Minibinder replacements against a Lachnospiraceae HNH domain protein

The target was an HNH domain-containing protein from Lachnospiraceae, possibly a single domain of a larger chain.

Target sequence: MYRVHGDKIIRRRTEYIRQNDIQKYTKILKEDFENMCGYCGKDFNIIKCPYQKDHLIPEYIAKRAGRLDLLTDYNNLVYSCRVCNRNKWHNWPFDNVNQTHNDHVGFVDPAAEEYDKHLERDDSGRIVPKTSVGEYIVNDINIFYLLSKYSLVK

The site included a helix bearing Tyr60, Lys63 and Arg64, another bearing Arg82 and Arg86, a loop with Trp89 and His90, and the stretch from Tyr136 to Tyr145. The binder had 85 residues and met this surface mainly through its first helix and a long loop following its second.

Starting binder: GKVTMEEIMAVQERIFEVLDQYEANPGDEELRKELLELLKEIVKLRKEYYGPDYKMVIPGPDEPQDGQQNLAQILTPEEPEEIQN

Predicted structure:
């Protein structure tokens, strides 16, 4: 058993210039996420694939709640691989922005220390849940799902 | 039910493949019809897995999502409701 992110610590800096265009966050987001997918720990220095900026609280949820500030909020951005972003899709178990998770369902911020309380890797390197919200992410949403018909390395 | 998450994810991955093909060929009615049937299938499977009250969230045509194709811009206005049954 070991951490999803291995020996890396993912944490957003607290000092930065607020931006109205999230493309201007690319450099600091990449640095703060160690150039890894926040959700699954895929290391983009090793596996050359496109990253995406994911809104932890989805854009459509923020818009419906009248919280347009969340669209450009650095603390609501996750550096993500395409697999995790696509499998998260439009899933959000709440009708509001007041929480990202409760004791049972939701999404945990990968840049929070709390992430390690909910998810870990087993001896085979598979991401496995430690809590009920971890089970939601792994088993119900299946955010880490990879197509079985394609050979995937790590 | 006997529906597995693996069966659901297989349909979901096919949906993503069809969405990529449609993006490369906008207006292809055969791809659009295949997408509609796959969306109906995944809702059916998810209702069996999660329960009959399951509804798929389909964001509106003006509601973008990070790196996702906008289903509401591909479907007719009536089709989101048809998918939910």
């Amino acid at each position: 058993m070991y951490r999803v992110h291995g020996d890396k610590i993912i944490r957003r800096r607290t000092e930065y210039i607020r931006q109205n265009d999230i493309q201007k966050y690319t450099k600091i987001l990449k640095e703060d996420f160690e150039n890894m997918c926040g959700y699954c720990g895929k290391d983009f220095n090793i596996i050359k694939c496109p990253y995406q900026k994911d809104h932890l609280i989805p854009e459509y949820i923020a818009k419906r709640a009248g919280r347009l500030d969340l669209l450009t909020d650095y603390n609501n951005l996750v550096y993500s691989c395409r697999v995790c972003n696509r499998n998260k899709w439009h899933n959000w178990p709440f009708d509001n922005v007041n929480q990202t998770h409760n004791d049972h369902v939701g999404f945990v911020d990968p840049a929070a220390e709390e992430y390690d309380k909910h998810l870990e890797r087993d001896d085979s390197g598979r991401i496995v849940p430690k809590t009920s919200v971890g089970e939601y992410i792994v088993n119900d949403i299946n955010i880490f799902y990879l197509l079985s018909k394609y050979s995937l390395v790590k | 039910g006997k529906v597995t998450m693996e069966e659901i994810m297989a349909v979901q991955e096919r949906i993503f493949e069809v969405l990529d093909q449609y993006e490369a060929n906008p207006g292809d009615e055969e791809l659009r019809k295949e997408l509609l049937e796959l969306l109906k299938e995944i809702v059916k499977l998810r209702k069996e897995y999660y329960g009959p009250d399951y509804k798929m969230v389909i964001p509106g045509p003006d509601e973008p999502q990070d790196g996702q194709q906008n289903l509401a811009q591909i479907l007719t206005p009536e089709e989101p409701e048809e998918i939910q049954n």

All structures and outcomes here were computed predictions, and none came from an experiment. Each design was built on the best design so far and compared with it.

The verdict on E63R was a large predicted loss. The binder's loop residue Glu63 had rested against target Tyr60 and Arg64, forming a salt bridge with the latter. Arginine put a positive charge beside a positive partner, which may explain why no reliable binding pose emerged.

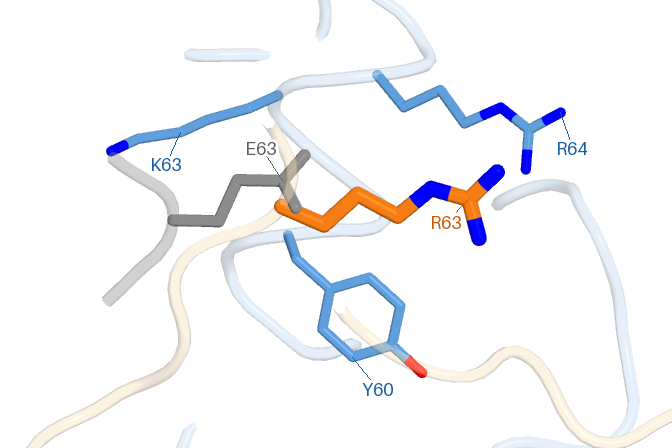
E63R near target Tyr60, Lys63 and Arg64, with the old side chain gray, the new one orange and target residues blue. These views use one predicted model apiece and draw its polar contacts as dashes; the text follows the consensus of the predictions, so the two can differ.

By the model's reckoning, G67F was a much weaker binder than the starting design. Gly67, in the binder's loop, had only grazed target Gln52, Arg82 and Asn85, and the variant could not be placed with confidence. Glycine takes little room and allows unusual backbone angles, and the loop may have needed either property.

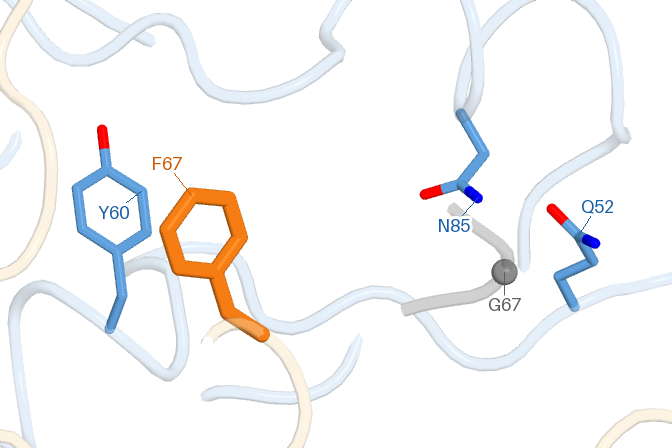
G67F laid onto the earlier pose, with target Gln52, Tyr60 and Asn85.

Following D62P and E63R together, the binder was expected to bind far more weakly. Its Asp62 had made a backbone hydrogen bond to target Lys63, and proline would restrict the loop there. The pose became uncertain, but E63R had already done that alone, so the effect of the proline could not be separated.

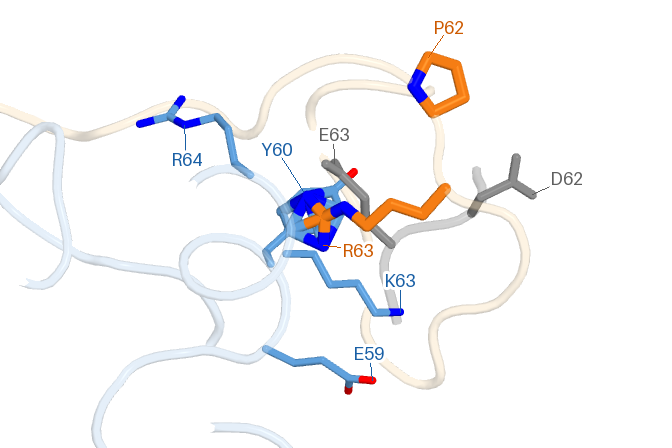
D62P and E63R with target Glu59, Tyr60, Lys63 and Arg64.

Predicted binding was badly impaired by F16M with Q68R. In the first helix, Met16 kept the phenylalanine's contacts with target Arg86 and Trp89 and added Asn87. In the loop, Arg68 retained the glutamine's hydrogen bond to the backbone of target Asn85 and gained a salt bridge to Asp54. The pose shifted, however, and binder Met5 and Tyr50 lost their contacts with target Asp140, while Gln12 left Trp89. Those losses may have outweighed the local gains.

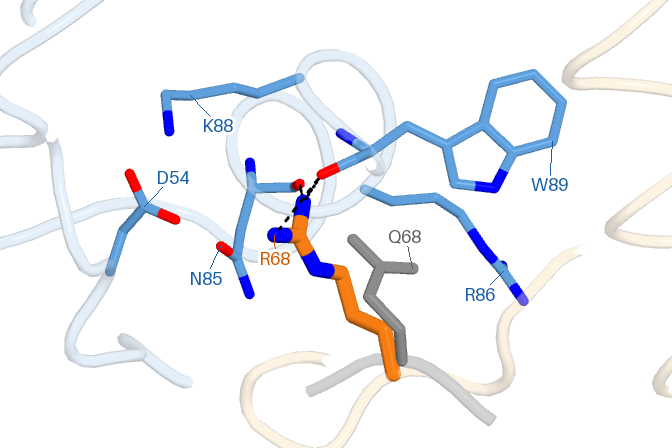
Q68R with target Asp54, Asn85, Arg86 and Trp89.

V57Y with D62Y registered as a large predicted loss. The binder's Val57 had nestled against target Tyr60 and His90, and its Asp62 had bonded through the backbone to Lys63. With both replaced, no dependable pose was found. Two bulky rings may have been too much for this part of the loop, though neither was tested alone.

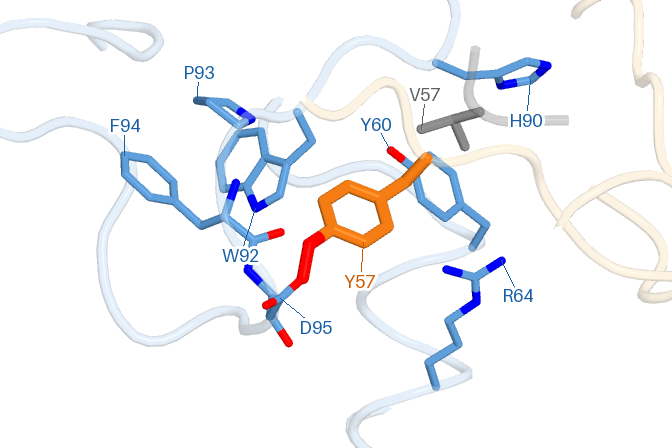
V57Y with target Tyr60, Arg64, His90 and Trp92.

The model rated I15A with G67S a far weaker binder than the starting design. Alanine removed most of a first-helix side chain that had leaned on target Trp89, while serine replaced the loop glycine. The placement was unreliable. Either replacement could have been responsible, although a second setback at position 67 was consistent with a preference for glycine.

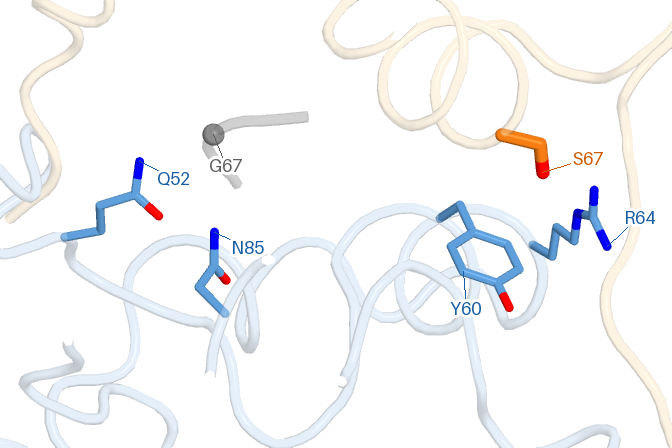
G67S laid onto the earlier pose, with target Gln52, Tyr60, Arg64 and Asn85.

After M5D and L71Y, computed binding was much weaker, and the model settled on no clear pose. Met5, early in the first helix, had lain against target Asp140, so aspartate would have brought like charges together. The binder's loop residue Leu71 had only brushed target Trp89. Repulsion was a plausible cause, but the tyrosine could also have contributed.

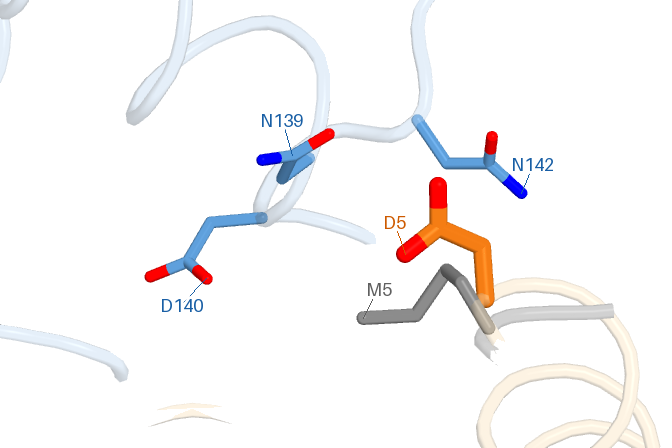
M5D with target Asn139, Asp140 and Asn142.

Q12L severely impaired predicted binding. Gln12, in the first helix, had sat against target Trp89, whereas the leucine made only slight contact with Asn142. Binder Leu71 picked up Trp89, but Ile15 and Met56 lost it, and Met5 left target Asp140. A more hydrophobic side chain thus gave no better fit to the tryptophan, and seemed to unsettle the surrounding contacts.

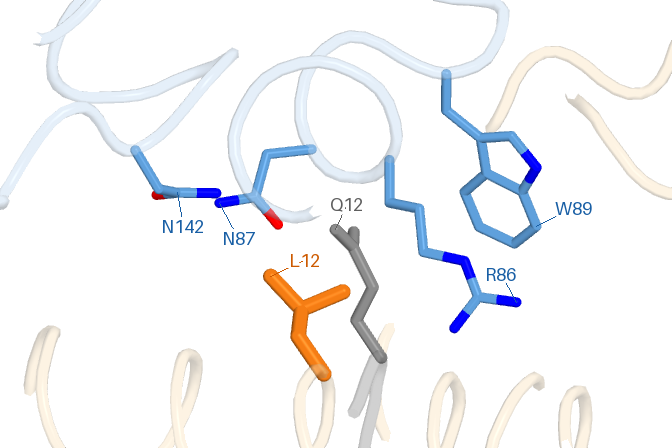
Q12L with target Arg86, Asn87, Trp89 and Asn142.

For L39S with E63Q, the verdict was a heavy predicted loss, with no trustworthy pose. Leu39, in the second helix, had been at the edge of target Trp89, and serine might have weakened the binder's own hydrophobic packing. Glutamine kept the length of Glu63 but removed the charge that paired with target Arg64. The two effects could not be told apart.

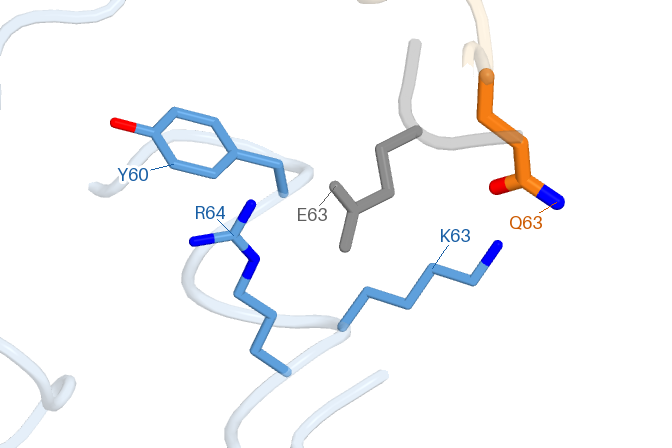
E63Q laid onto the earlier pose, with target Tyr60, Lys63 and Arg64.

As modelled, V57F was a much weaker binder than the starting design. The phenylalanine still lay against target Tyr60, but the valine's packing on His90 gave way to a backbone hydrogen bond. Binder Ile58 gained a backbone bond to target Arg64, and binder Asp66 lost one to Glu59. These modest exchanges did not explain so large a drop, though both aromatic residues tried at position 57 had now fared poorly.

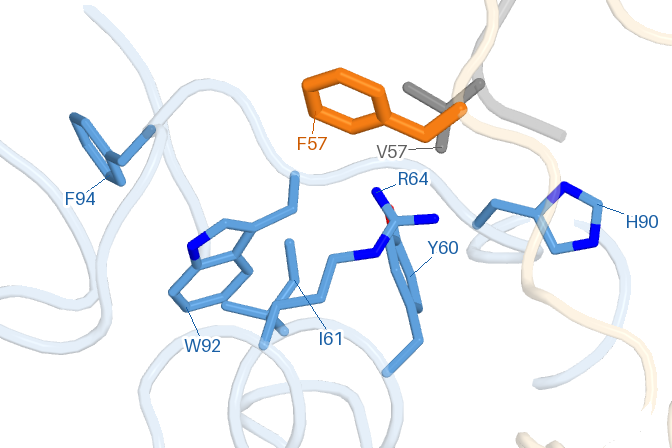
V57F with target Tyr60, Ile61, Arg64 and His90.

With F16V and E63D, the binder was predicted to bind far more weakly and had no well-defined pose. Valine offered less surface than Phe16 had presented to target Arg86 and Trp89, and it is less suited to a helix. Aspartate kept the charge of Glu63 but shortened its reach toward target Arg64. Either change might have been costly.

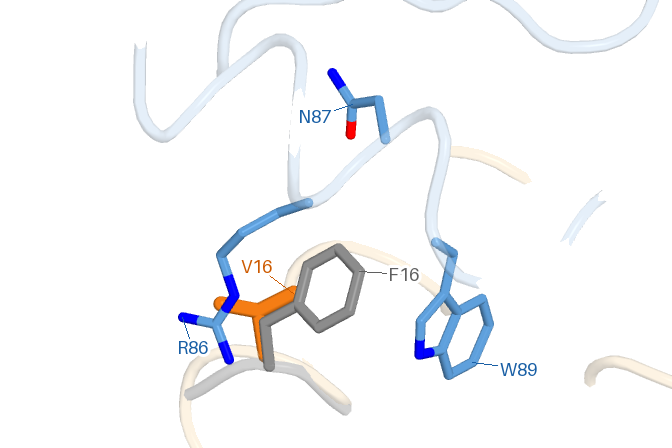
F16V laid onto the earlier pose, with target Arg86, Asn87 and Trp89.

Predicted binding was improved by A10P with F16L, both in the first helix. Ala10 had scarcely reached target Tyr145, and the proline made no consistent contact. The pose shifted, with Leu16 lying against target Asn87, Asn142 and Tyr145 instead of Arg86 and Trp89. Binder Met5 gained target Asn139, Met9 moved there from Asn142 and Tyr145, Ile8 reached Asp140, and Gln12 left Trp89. Leucine may have suited the new niche, or proline may have reshaped the helix, and neither was isolated. This became the best design so far, and both replacements were carried forward.

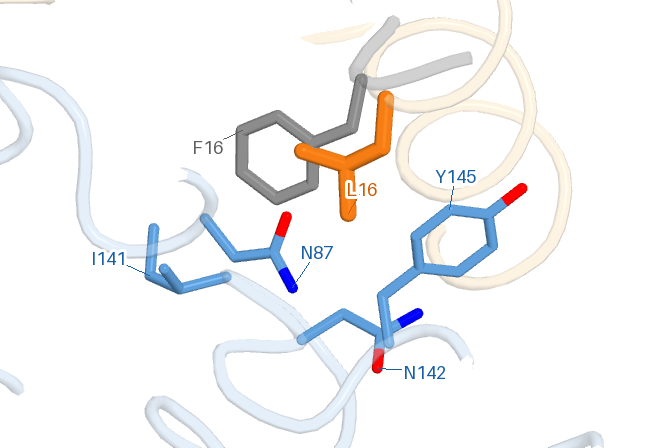
F16L with target Asn87, Ile141, Asn142 and Tyr145, the old binder laid onto the new pose.

E23S with P59K came out as a large predicted loss against that design. Glu23, in the first helix, had formed salt bridges with target Arg82 and Arg86, which serine could not do. Pro59, in the loop, had fitted against target Tyr60 and His90, and lysine replaced its rigid ring with a flexible, charged chain. The resulting pose was doubtful, and either replacement could account for that.

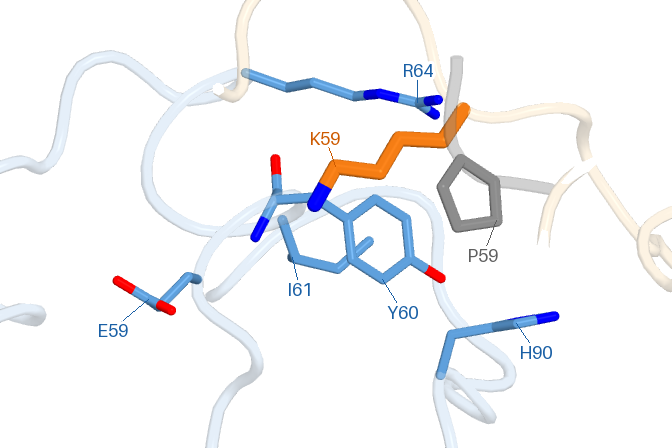
P59K laid onto the earlier pose, with target Tyr60, Arg64 and His90.

In the model's estimate, L16I with Q69E was a far weaker binder than the best design so far, and it lacked a credible pose. Isoleucine branches closer to the backbone than leucine and may have fitted poorly among target Asn87, Asn142 and Tyr145. The binder's loop residue Gln69 had made a backbone hydrogen bond to target Trp89. Glutamate could in principle keep that bond, but added a charge to an already acidic loop.

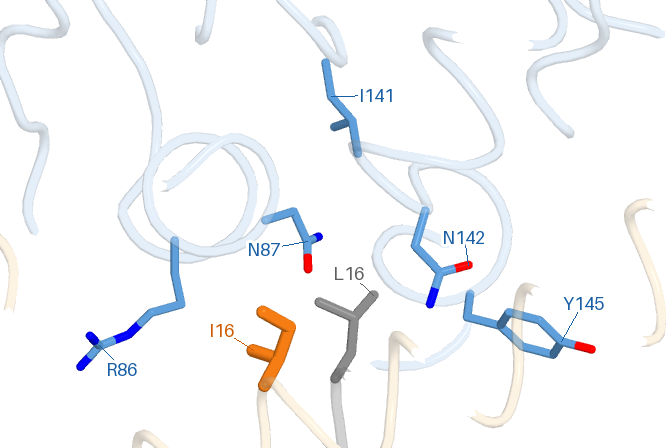
L16I with target Asn87, Ile141, Asn142 and Tyr145.

Following Q69V alone, the binder was expected to bind more strongly. Valine preserved the backbone hydrogen bond to target Trp89, so that bond did not require the glutamine side chain. Elsewhere, binder Val57 gained a contact with target Ile61. A compact, branched residue may have steadied the loop, though the contacts gave little direct explanation. Q69V was kept, joining A10P and F16L in the best design so far.

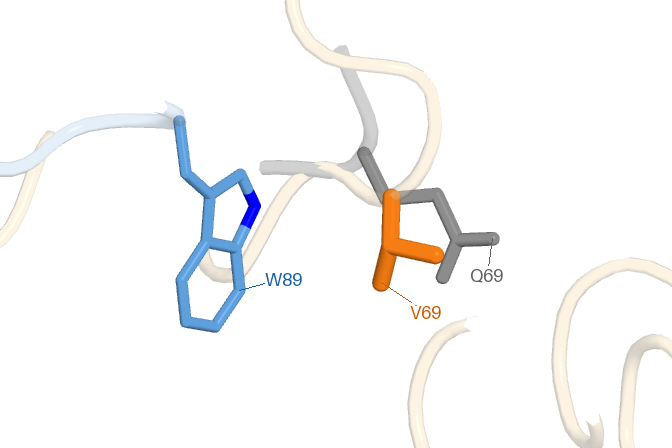
Q69V with target Trp89.

Computed binding was greatly impaired by Q12I with I58S, and the placement was uncertain. In the shifted pose, binder Gln12 had lain against target Asp140 and Ile141 and hydrogen-bonded to the Ile141 backbone, a bond that an isoleucine side chain cannot make. The loop residue Ile58 had bonded to target Arg64 through its backbone, so any cost of serine there was probably indirect. Neither replacement was tested separately.

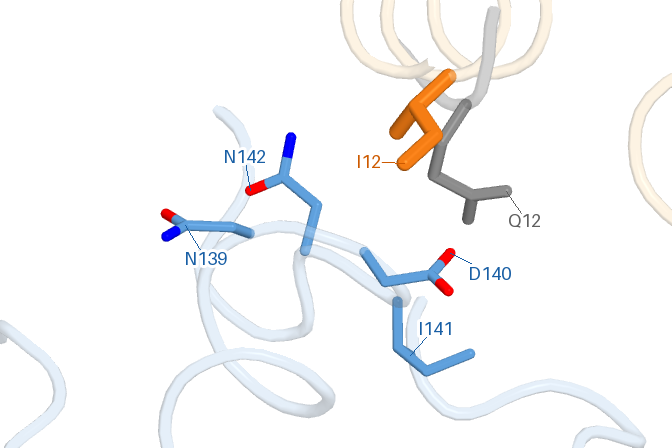
Q12I laid onto the earlier pose, with target Asn139, Asp140, Ile141 and Asn142.

P64I drew a verdict of a large predicted loss. The binder's Pro64 had rested against target Lys63, and the isoleucine variant gave no convincing pose. Proline restricts the backbone and may have held the neighboring binder Glu63 toward target Arg64, something another nonpolar side chain would not necessarily do.

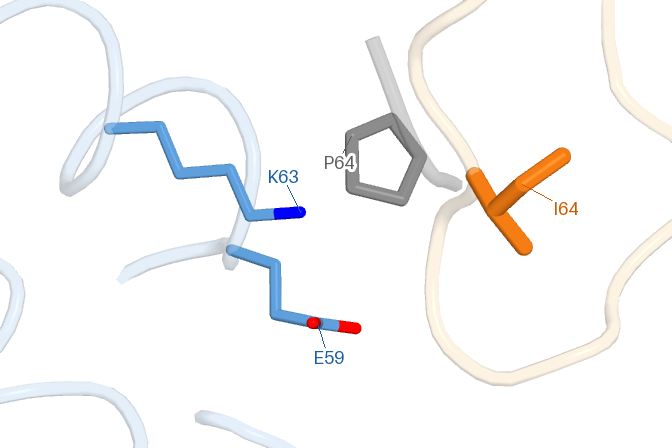
P64I with target Glu59 and Lys63.

The best design overall carried A10P, F16L and Q69V. It was predicted to bind far better than the starting design, and its interface was modelled with confidence.

Final binder: GKVTMEEIMPVQERILEVLDQYEANPGDEELRKELLELLKEIVKLRKEYYGPDYKMVIPGPDEPQDGQVNLAQILTPEEPEEIQN

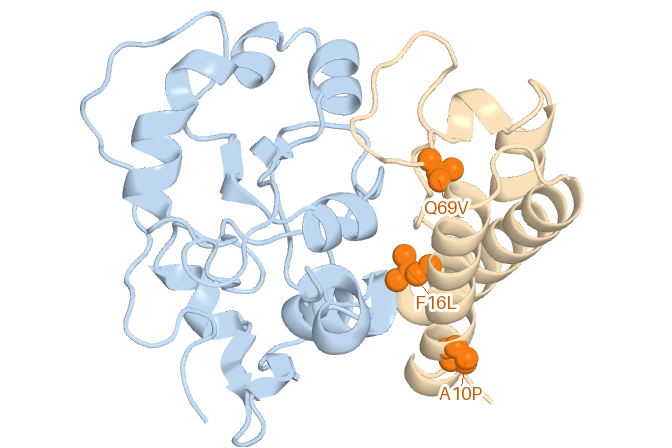
The final complex, with the target pale blue, the binder pale orange and side chains that differ from the start shown as orange spheres.

Along the first helix, the predictions favored leucine at binder position 16, together with proline at 10, facing target Asn87, Asn142 and Tyr145. Polar Gln12 bonded to the target Ile141 backbone, while Met5, Ile8 and Met9 covered target Asn139 and Asp140. Acidic Asp20 and Glu23 met target Arg86, with Glu23 also reaching Arg82. From the second helix, Arg46 and Tyr50 engaged target Asp140. Target Trp89 was surrounded by binder leucines 19, 35, 39 and 71, although most of these supporting contacts were never tested individually.

In the binder's loop, the predictions favored compact Val57 and Pro59 by target Tyr60, a full-length glutamate at 63 for target Arg64, proline at 64, glycine at 67 and valine at 69. They argued most directly against a positive charge at 63, phenylalanine at 57 or 67, leucine at 12 and isoleucine at 64. Evidence against an acid at 5, valine or isoleucine at 16, and removal of the charge at 23 was weaker, because those replacements were only tried alongside others.